# Fitting a helical minibinder to a PAS domain

How does a protein grip a surface where greasy and charged side chains sit side by side? It has to cover the hydrocarbon without stranding the charges, which give up water when they are buried. That is the problem at this site on a PAS domain S-box protein from Bacteroidota.

Target sequence: MIDLRESQRVKALLENSPENFEQIIEETSLAICVTNQHGNYSAVNENYLRLYGYERDEMIGASFLIVVPEDDQDRLQDLHDIFMKLKDEIMRNWEVKNKDGHTFTISADAGFSPDIMGQPHKVTFIWPDDESDQRRMRER

Starting binder, a 78-residue minibinder: QAESGDREEARAAIEELREEFRFYIEKAKQGDEEAFDEYQYALVLFYRLIKDHDLEEYDEELKEAAQEYSEVREEARR

Backbone model:
Amino acid sequence: MIDLRESQRVKALLENSPENFEQIIEETSLAICVTNQHGNYSAVNENYLRLYGYERDEMIGASFLIVVPEDDQDRLQDLHDIFMKLKDEIMRNWEVKNKDGHTFTISADAGFSPDIMGQPHKVTFIWPDDESDQRRMRER
Amino acid sequence: QAESGDREEARAAIEELREEFRFYIEKAKQGDEEAFDEYQYALVLFYRLIKDHDLEEYDEELKEAAQEYSEVREEARR
């Protein structure tokens, strides 16, 4: 289960110092991604890269749907669009997939940032449910 | 511009969604985990009806329905 105290701590830092977002998202045990209004990655932290098995240059600019099983992609794109329209978070456990196609479950939290890179973004905070996936996120 | 039959059907579908929201939110408050999924599917359909038929007058209602889901979901996590 994601630690909401930790996600709220990071949200507060991002609100106060959005220009420092790259450092802020690295200083946590959570996996974090930052997606623009279209759902394309503007930034990810190292935990996120290790969790999903991608290199940074493979993710930046790609759709977040690359980590979503095909059957869920239309619905999750709609949920991202709803978040960007309403600026309210919807928390949910999701089934996701890594680069090798291994599926696993996560718990997530999200926050809206109006000013990362001068543009609106969704910031998603992720904690994998299984300890084996949590260990992989911490290890190289 | 004259309202089309498609928009009238969309409004009727929104009326039906209100009853689904009421039904599933009460089930979710009682601990029915599948009711959260059903409410979320209803939110997506509501959004699509608004977007696809230019029914922006429902934007505040969509926001209220999404906020209620989030509030009940957060309480259930305690």

The site includes a target helix, where L79, I82 and L86 lie among R75, D78, D81 and K85, and the loop that follows, from D88 to N93. The binder faces it with its second and third helices.

All structures here are computed, and every binding outcome is a prediction drawn from them, not a measurement. Each variant is compared with the parent, meaning the best design so far.

1. What does Y to L at position 47 do to binding? Result: It is predicted to weaken binding. In the parent, Y47 on the binder's second helix lies against the target's D81, I82 and K85. Leucine stays greasy but lacks the broad ring and polar tip that probably suit this mixed patch. The variant cannot be placed reliably on the target, so its contacts are unknown.

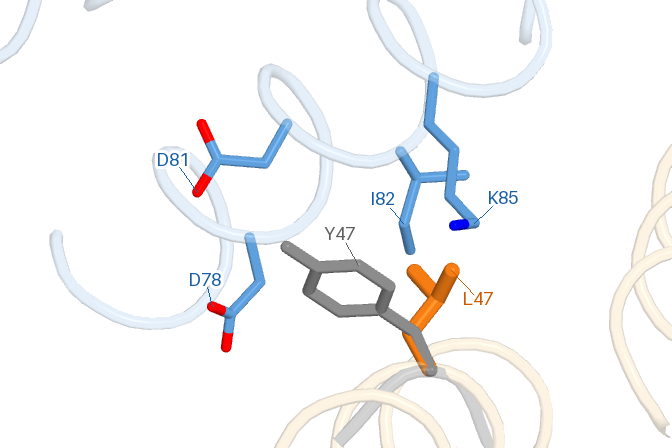
Y to L at position 47, laid onto the parent's pose near target D81, I82 and K85, with the old side chain gray, the new one orange and target residues blue. Here and below, any dashes link polar atoms that lie close in one sampled model; the discussion ignores those that don't recur across predictions.

2. Is binding preserved with Y to P at position 41 and L to E at position 43? Result: No, predicted binding is greatly reduced. The parent's Y41 rests against target R75, and its L43 grazes target I82. Proline can disrupt the second helix, while glutamate puts a charge beside hydrocarbon. Either could explain why no dependable complex emerges.

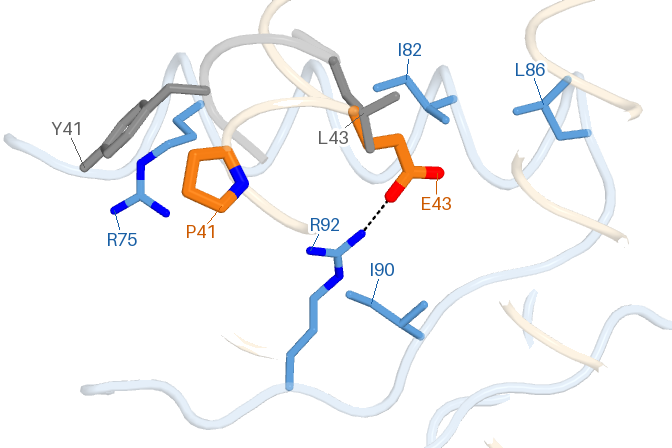
Y to P at position 41 and L to E at position 43, with target R75, I82, L86, I90 and R92.

3. Is the variant with Y to H at position 47 and R to F at position 48 a downgrade? Result: Yes, a large predicted downgrade. Histidine offers a smaller ring to the target's D81, I82 and K85, and phenylalanine cannot replace the binder's salt bridge from R48 to target D78. The binding geometry becomes uncertain, and the two effects cannot be separated.

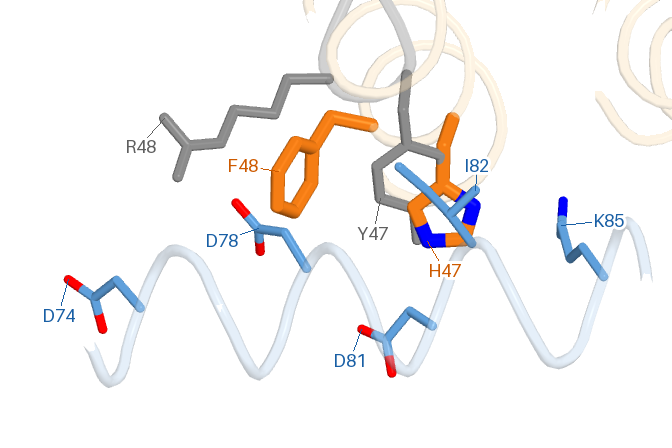
Y to H at position 47 and R to F at position 48, with target D78, D81, I82 and K85.

4. What is the net effect of D to E at position 59? Result: A net loss in predicted binding. D59, on the binder's third helix, forms a salt bridge with target K85. Glutamate keeps the charge and adds one methylene, yet the variant has no trustworthy placement. This suggests that length matters here as well as charge.

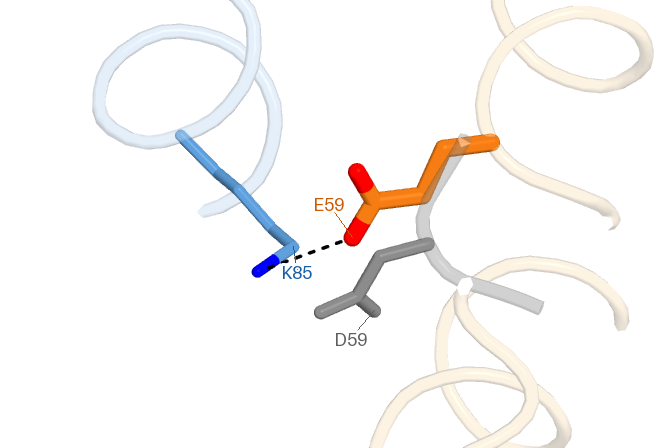
D to E at position 59, with target K85.

5. What do Y to M at position 47 and K to F at position 63 do to binding? Result: They are predicted to weaken it sharply. Methionine removes the ring beside target I82 and K85. Phenylalanine replaces a flexible, charged lysine that leans on target L86. No clear binding mode remains, although every replacement for the binder's Y47 so far fits a preference for tyrosine.

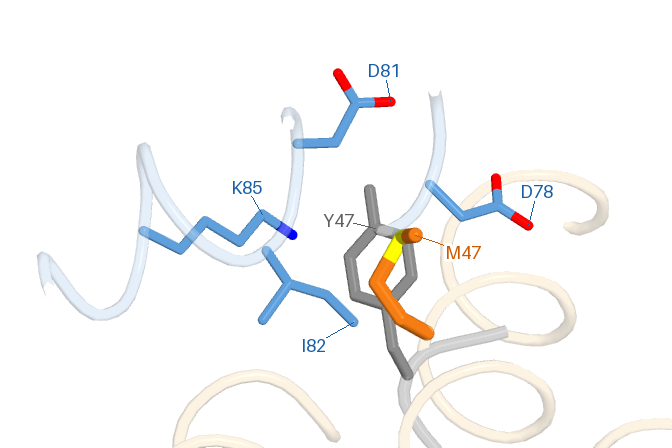
Y to M at position 47, with target D78, D81, I82 and K85.

6. Does binding survive L to Q at position 43 and L to A at position 62? Result: No, it falls steeply in the prediction. The parent's L43 brushes target I82, and its L62 sits against target L86. One mutation adds polarity and the other removes bulk, plausibly eroding the hydrophobic contact or the binder's own core. The modelled complex is too uncertain to say which.

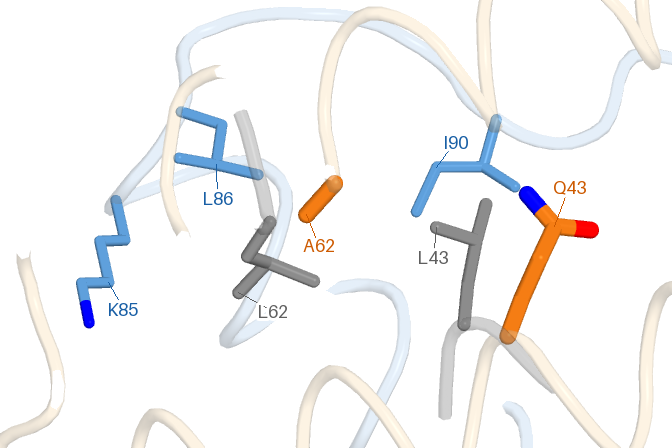
L to Q at position 43 and L to A at position 62, with target K85, L86 and I90.

7. Is A to L at position 66, together with E to L at position 74, a step down? Result: No, a predicted upgrade. On the third helix, A66 hardly reaches target L86, whereas leucine nestles against target L86, D88 and I90. Position 74 trades a faint touch on target M91 for one on target L4, and the binder's R73 gains contact with M91. Filling space at 66 seems the likelier cause, though it is not tested alone. Both mutations carry forward.

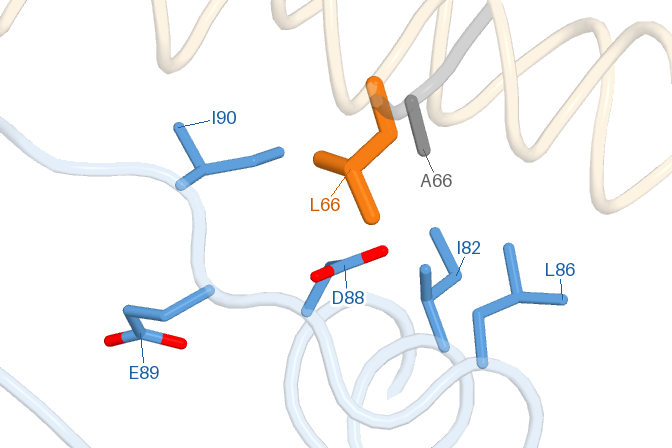
A to L at position 66, with target L86, D88 and I90.

8. What is the net effect of Y to D at position 41? Result: A net predicted loss. Aspartate forms a salt bridge with target R75, where the tyrosine previously lay against it. An exposed ion pair competes with water, and may be worth less than a broad aromatic surface against arginine.

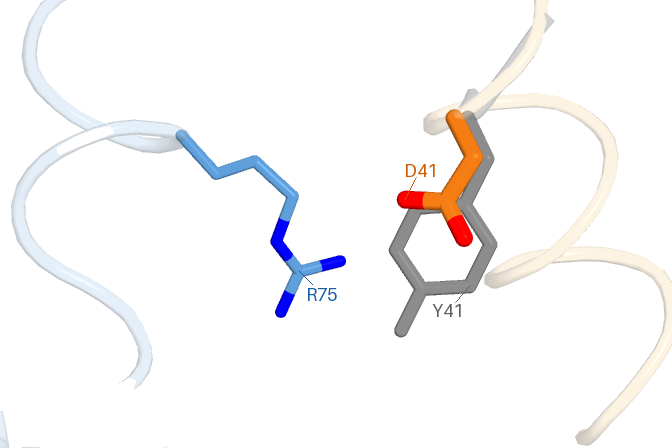
Y to D at position 41, with target R75.

9. What do L to Y at position 62 and R to I at position 73 do to binding? Result: They weaken predicted binding severely. Tyrosine may crowd target L86. The parent's R73 lies along target M91 and R92 and hydrogen bonds to the M91 backbone, which an isoleucine side chain cannot do. With no credible complex to inspect, either mutation could be responsible.

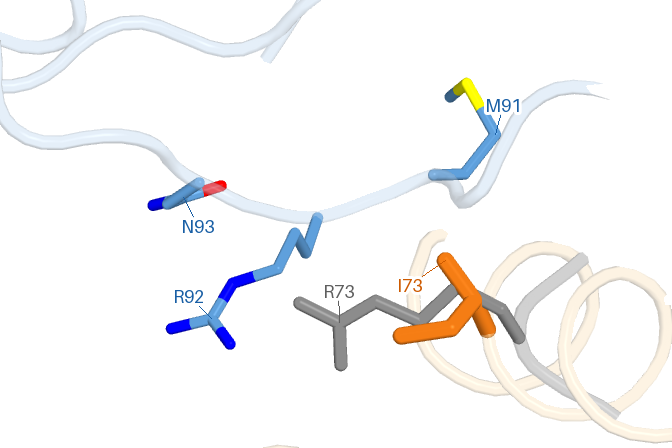
R to I at position 73, with target M91, R92 and N93.

10. Is binding preserved with L to A at position 43 and D to G at position 59? Result: No, it is expected to be much reduced. The parent's L43 only skims target I82 and I90, but may help support the binder's fold. Glycine gives up the salt bridge to target K85 and tends to loosen helices. The variant's position on the target is unresolved.

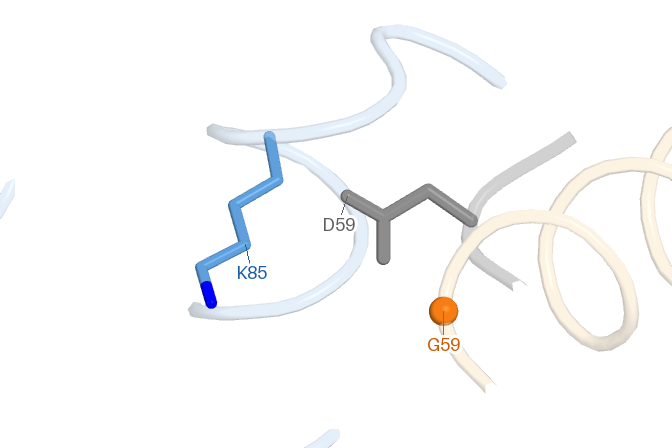
D to G at position 59, with target K85.

11. Should Q to R at position 40, with D to E at position 59, count as a downgrade? Result: Yes, a large one by prediction. The parent's Q40 hydrogen bonds to target R75 and contacts target L79 and W94. Arginine would bring positive charge toward R75. No reliable arrangement is found, but glutamate at 59 was already unfavorable alone, so repulsion is only a possible contributor.

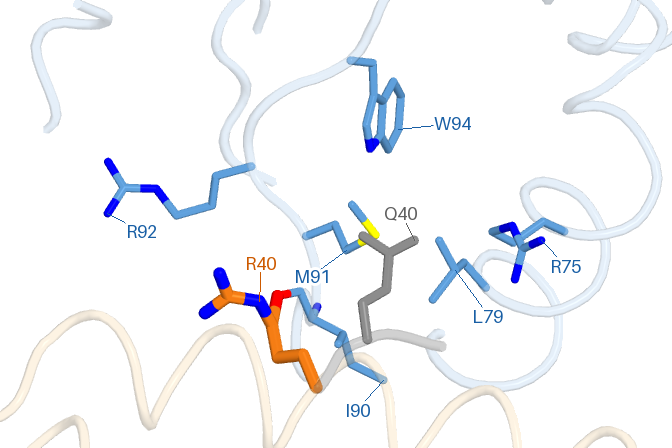
Q to R at position 40, with target R75, L79, R92 and W94.

12. What is the net effect of L to V at position 62 and Q to Y at position 67? Result: A heavy loss in predicted binding. Valine has less reach toward target L86 and is less suited to a helix. Tyrosine adds bulk where glutamine just brushes target D88. How the variant would dock is unclear, and neither mutation is isolated.

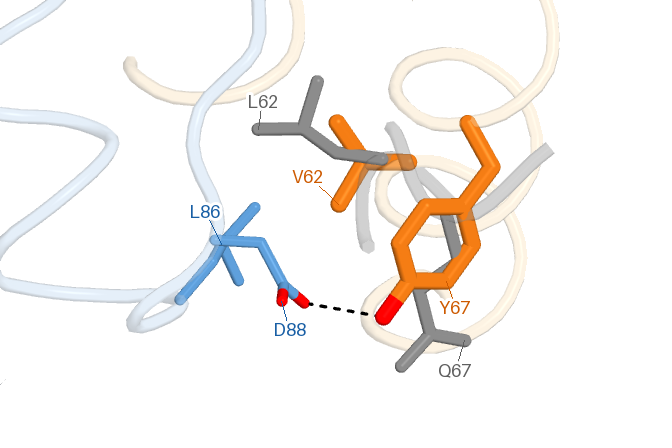
L to V at position 62 and Q to Y at position 67, with target L86 and D88.

13. What do V to I at position 44 and S to N at position 70 do to binding? Result: They are predicted to strengthen it. Isoleucine keeps valine's contacts with target D78 and L79 and extends to target R75. Asparagine keeps serine's hydrogen bond to the target's E89 backbone, while also touching M91 and bonding to its backbone. Both modest enlargements may help, even as the binder's R73 now sits near the similarly charged target R92. Both join the parent.

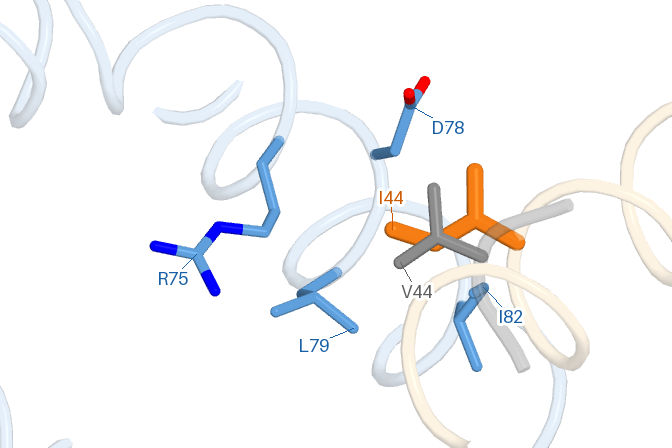
V to I at position 44, with target R75, D78 and L79.

14. Is binding preserved with R to Y at position 73? Result: Preserved and greatly improved, according to the prediction. Arginine hydrogen bonds to the target's M91 backbone but holds a positive charge near target R92. Tyrosine removes that charge, lies against target I2, M91 and R92, and hydrogen bonds to N93, including its backbone. Target R92 also gains a salt bridge and a backbone hydrogen bond with the binder's E33, plus contact with its F36, while binder Q40 leaves target L79. Less repulsion and a better fit probably both contribute. The mutation is kept.

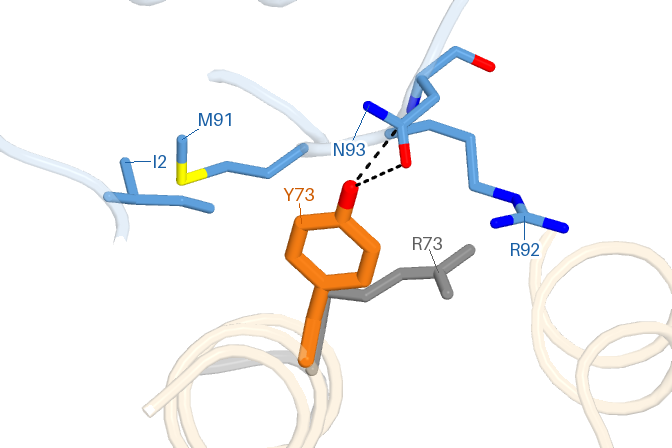
R to Y at position 73, with target I2, M91, R92 and N93.

15. Is the variant with Q to N at position 67 and L to P at position 74 a downgrade? Result: Yes, a predicted downgrade. The shorter asparagine loses glutamine's hydrogen bond to target D88. Proline only grazes target M91, where leucine covered both I2 and M91. The binder's Y73 and R77 also lose touch with the target's N-terminus, perhaps because proline distorts the third helix. Added contacts with target K85 and L86 do not appear to compensate.

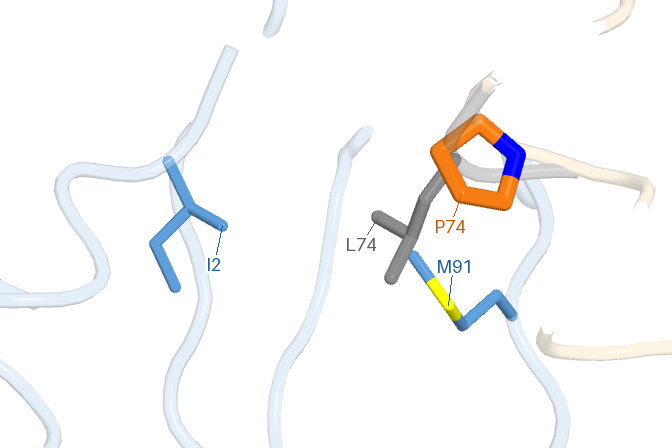
L to P at position 74, with target I2 and M91.

16. What is the net effect of Q to I at position 40? Result: No net effect is predicted. Isoleucine gives up the hydrogen bond to target R75, keeps contact with target I90 and reaches target R92. Binder L43 settles against I90, while binder D37 loses its salt bridge to R75 and binder L74 leaves target M91. The gains and losses seem to cancel, and the parent keeps glutamine.

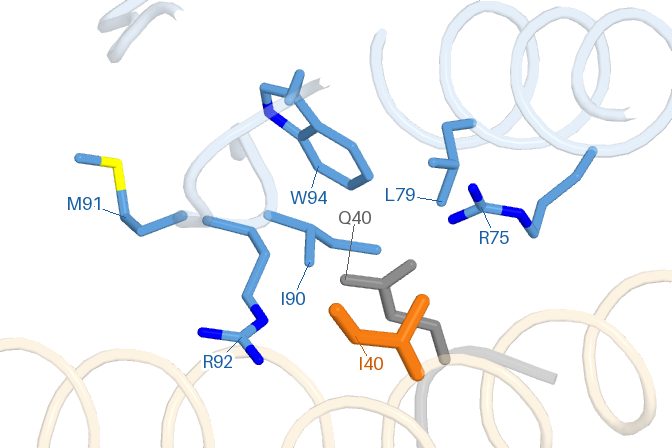
Q to I at position 40, with target R75, I90 and R92.

The best design overall is variant 14, which carries I44, L66, N70, Y73 and L74. Its interface is modelled with confidence, and its predicted binding is far better than the starting design's.

Final sequence: QAESGDREEARAAIEELREEFRFYIEKAKQGDEEAFDEYQYALILFYRLIKDHDLEEYDEELKEALQEYNEVYLEARR

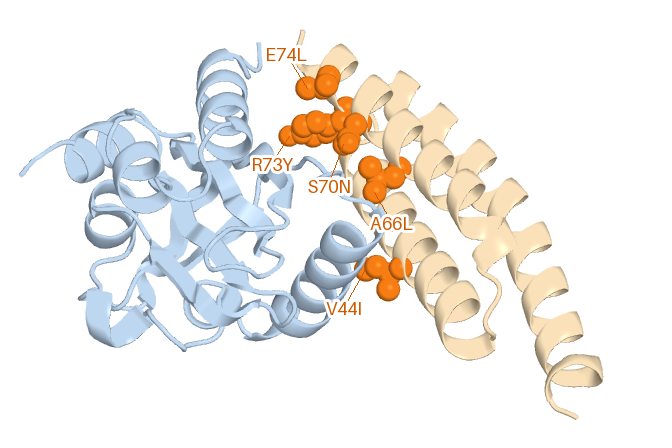
The final complex, with the target pale blue, the binder pale orange and the side chains that differ from the start as orange spheres.

So what does this target want? Along its helix, the predictions favor binder tyrosines at 41 and 47, against target R75 and the D81, I82 and K85 patch, and a short acid at 59 for K85. They also support keeping binder R48 opposite target D78, leucines at 43 and 62, and I44 against target L79, although these are only tested in pairs. Position 40 accepts glutamine or isoleucine.

Along the target's loop, the predictions favor leucine at binder position 66 to reach I90, and asparagine at 70 to bond with the backbone, again from paired mutations. The clearest preference is for tyrosine at 73, with the binder's acidic E33 and D37 pairing with target R92. They argue against positive charge at 73, prolines in the contacting helices, longer acids at 59, and trading a well-placed aromatic ring for a salt bridge.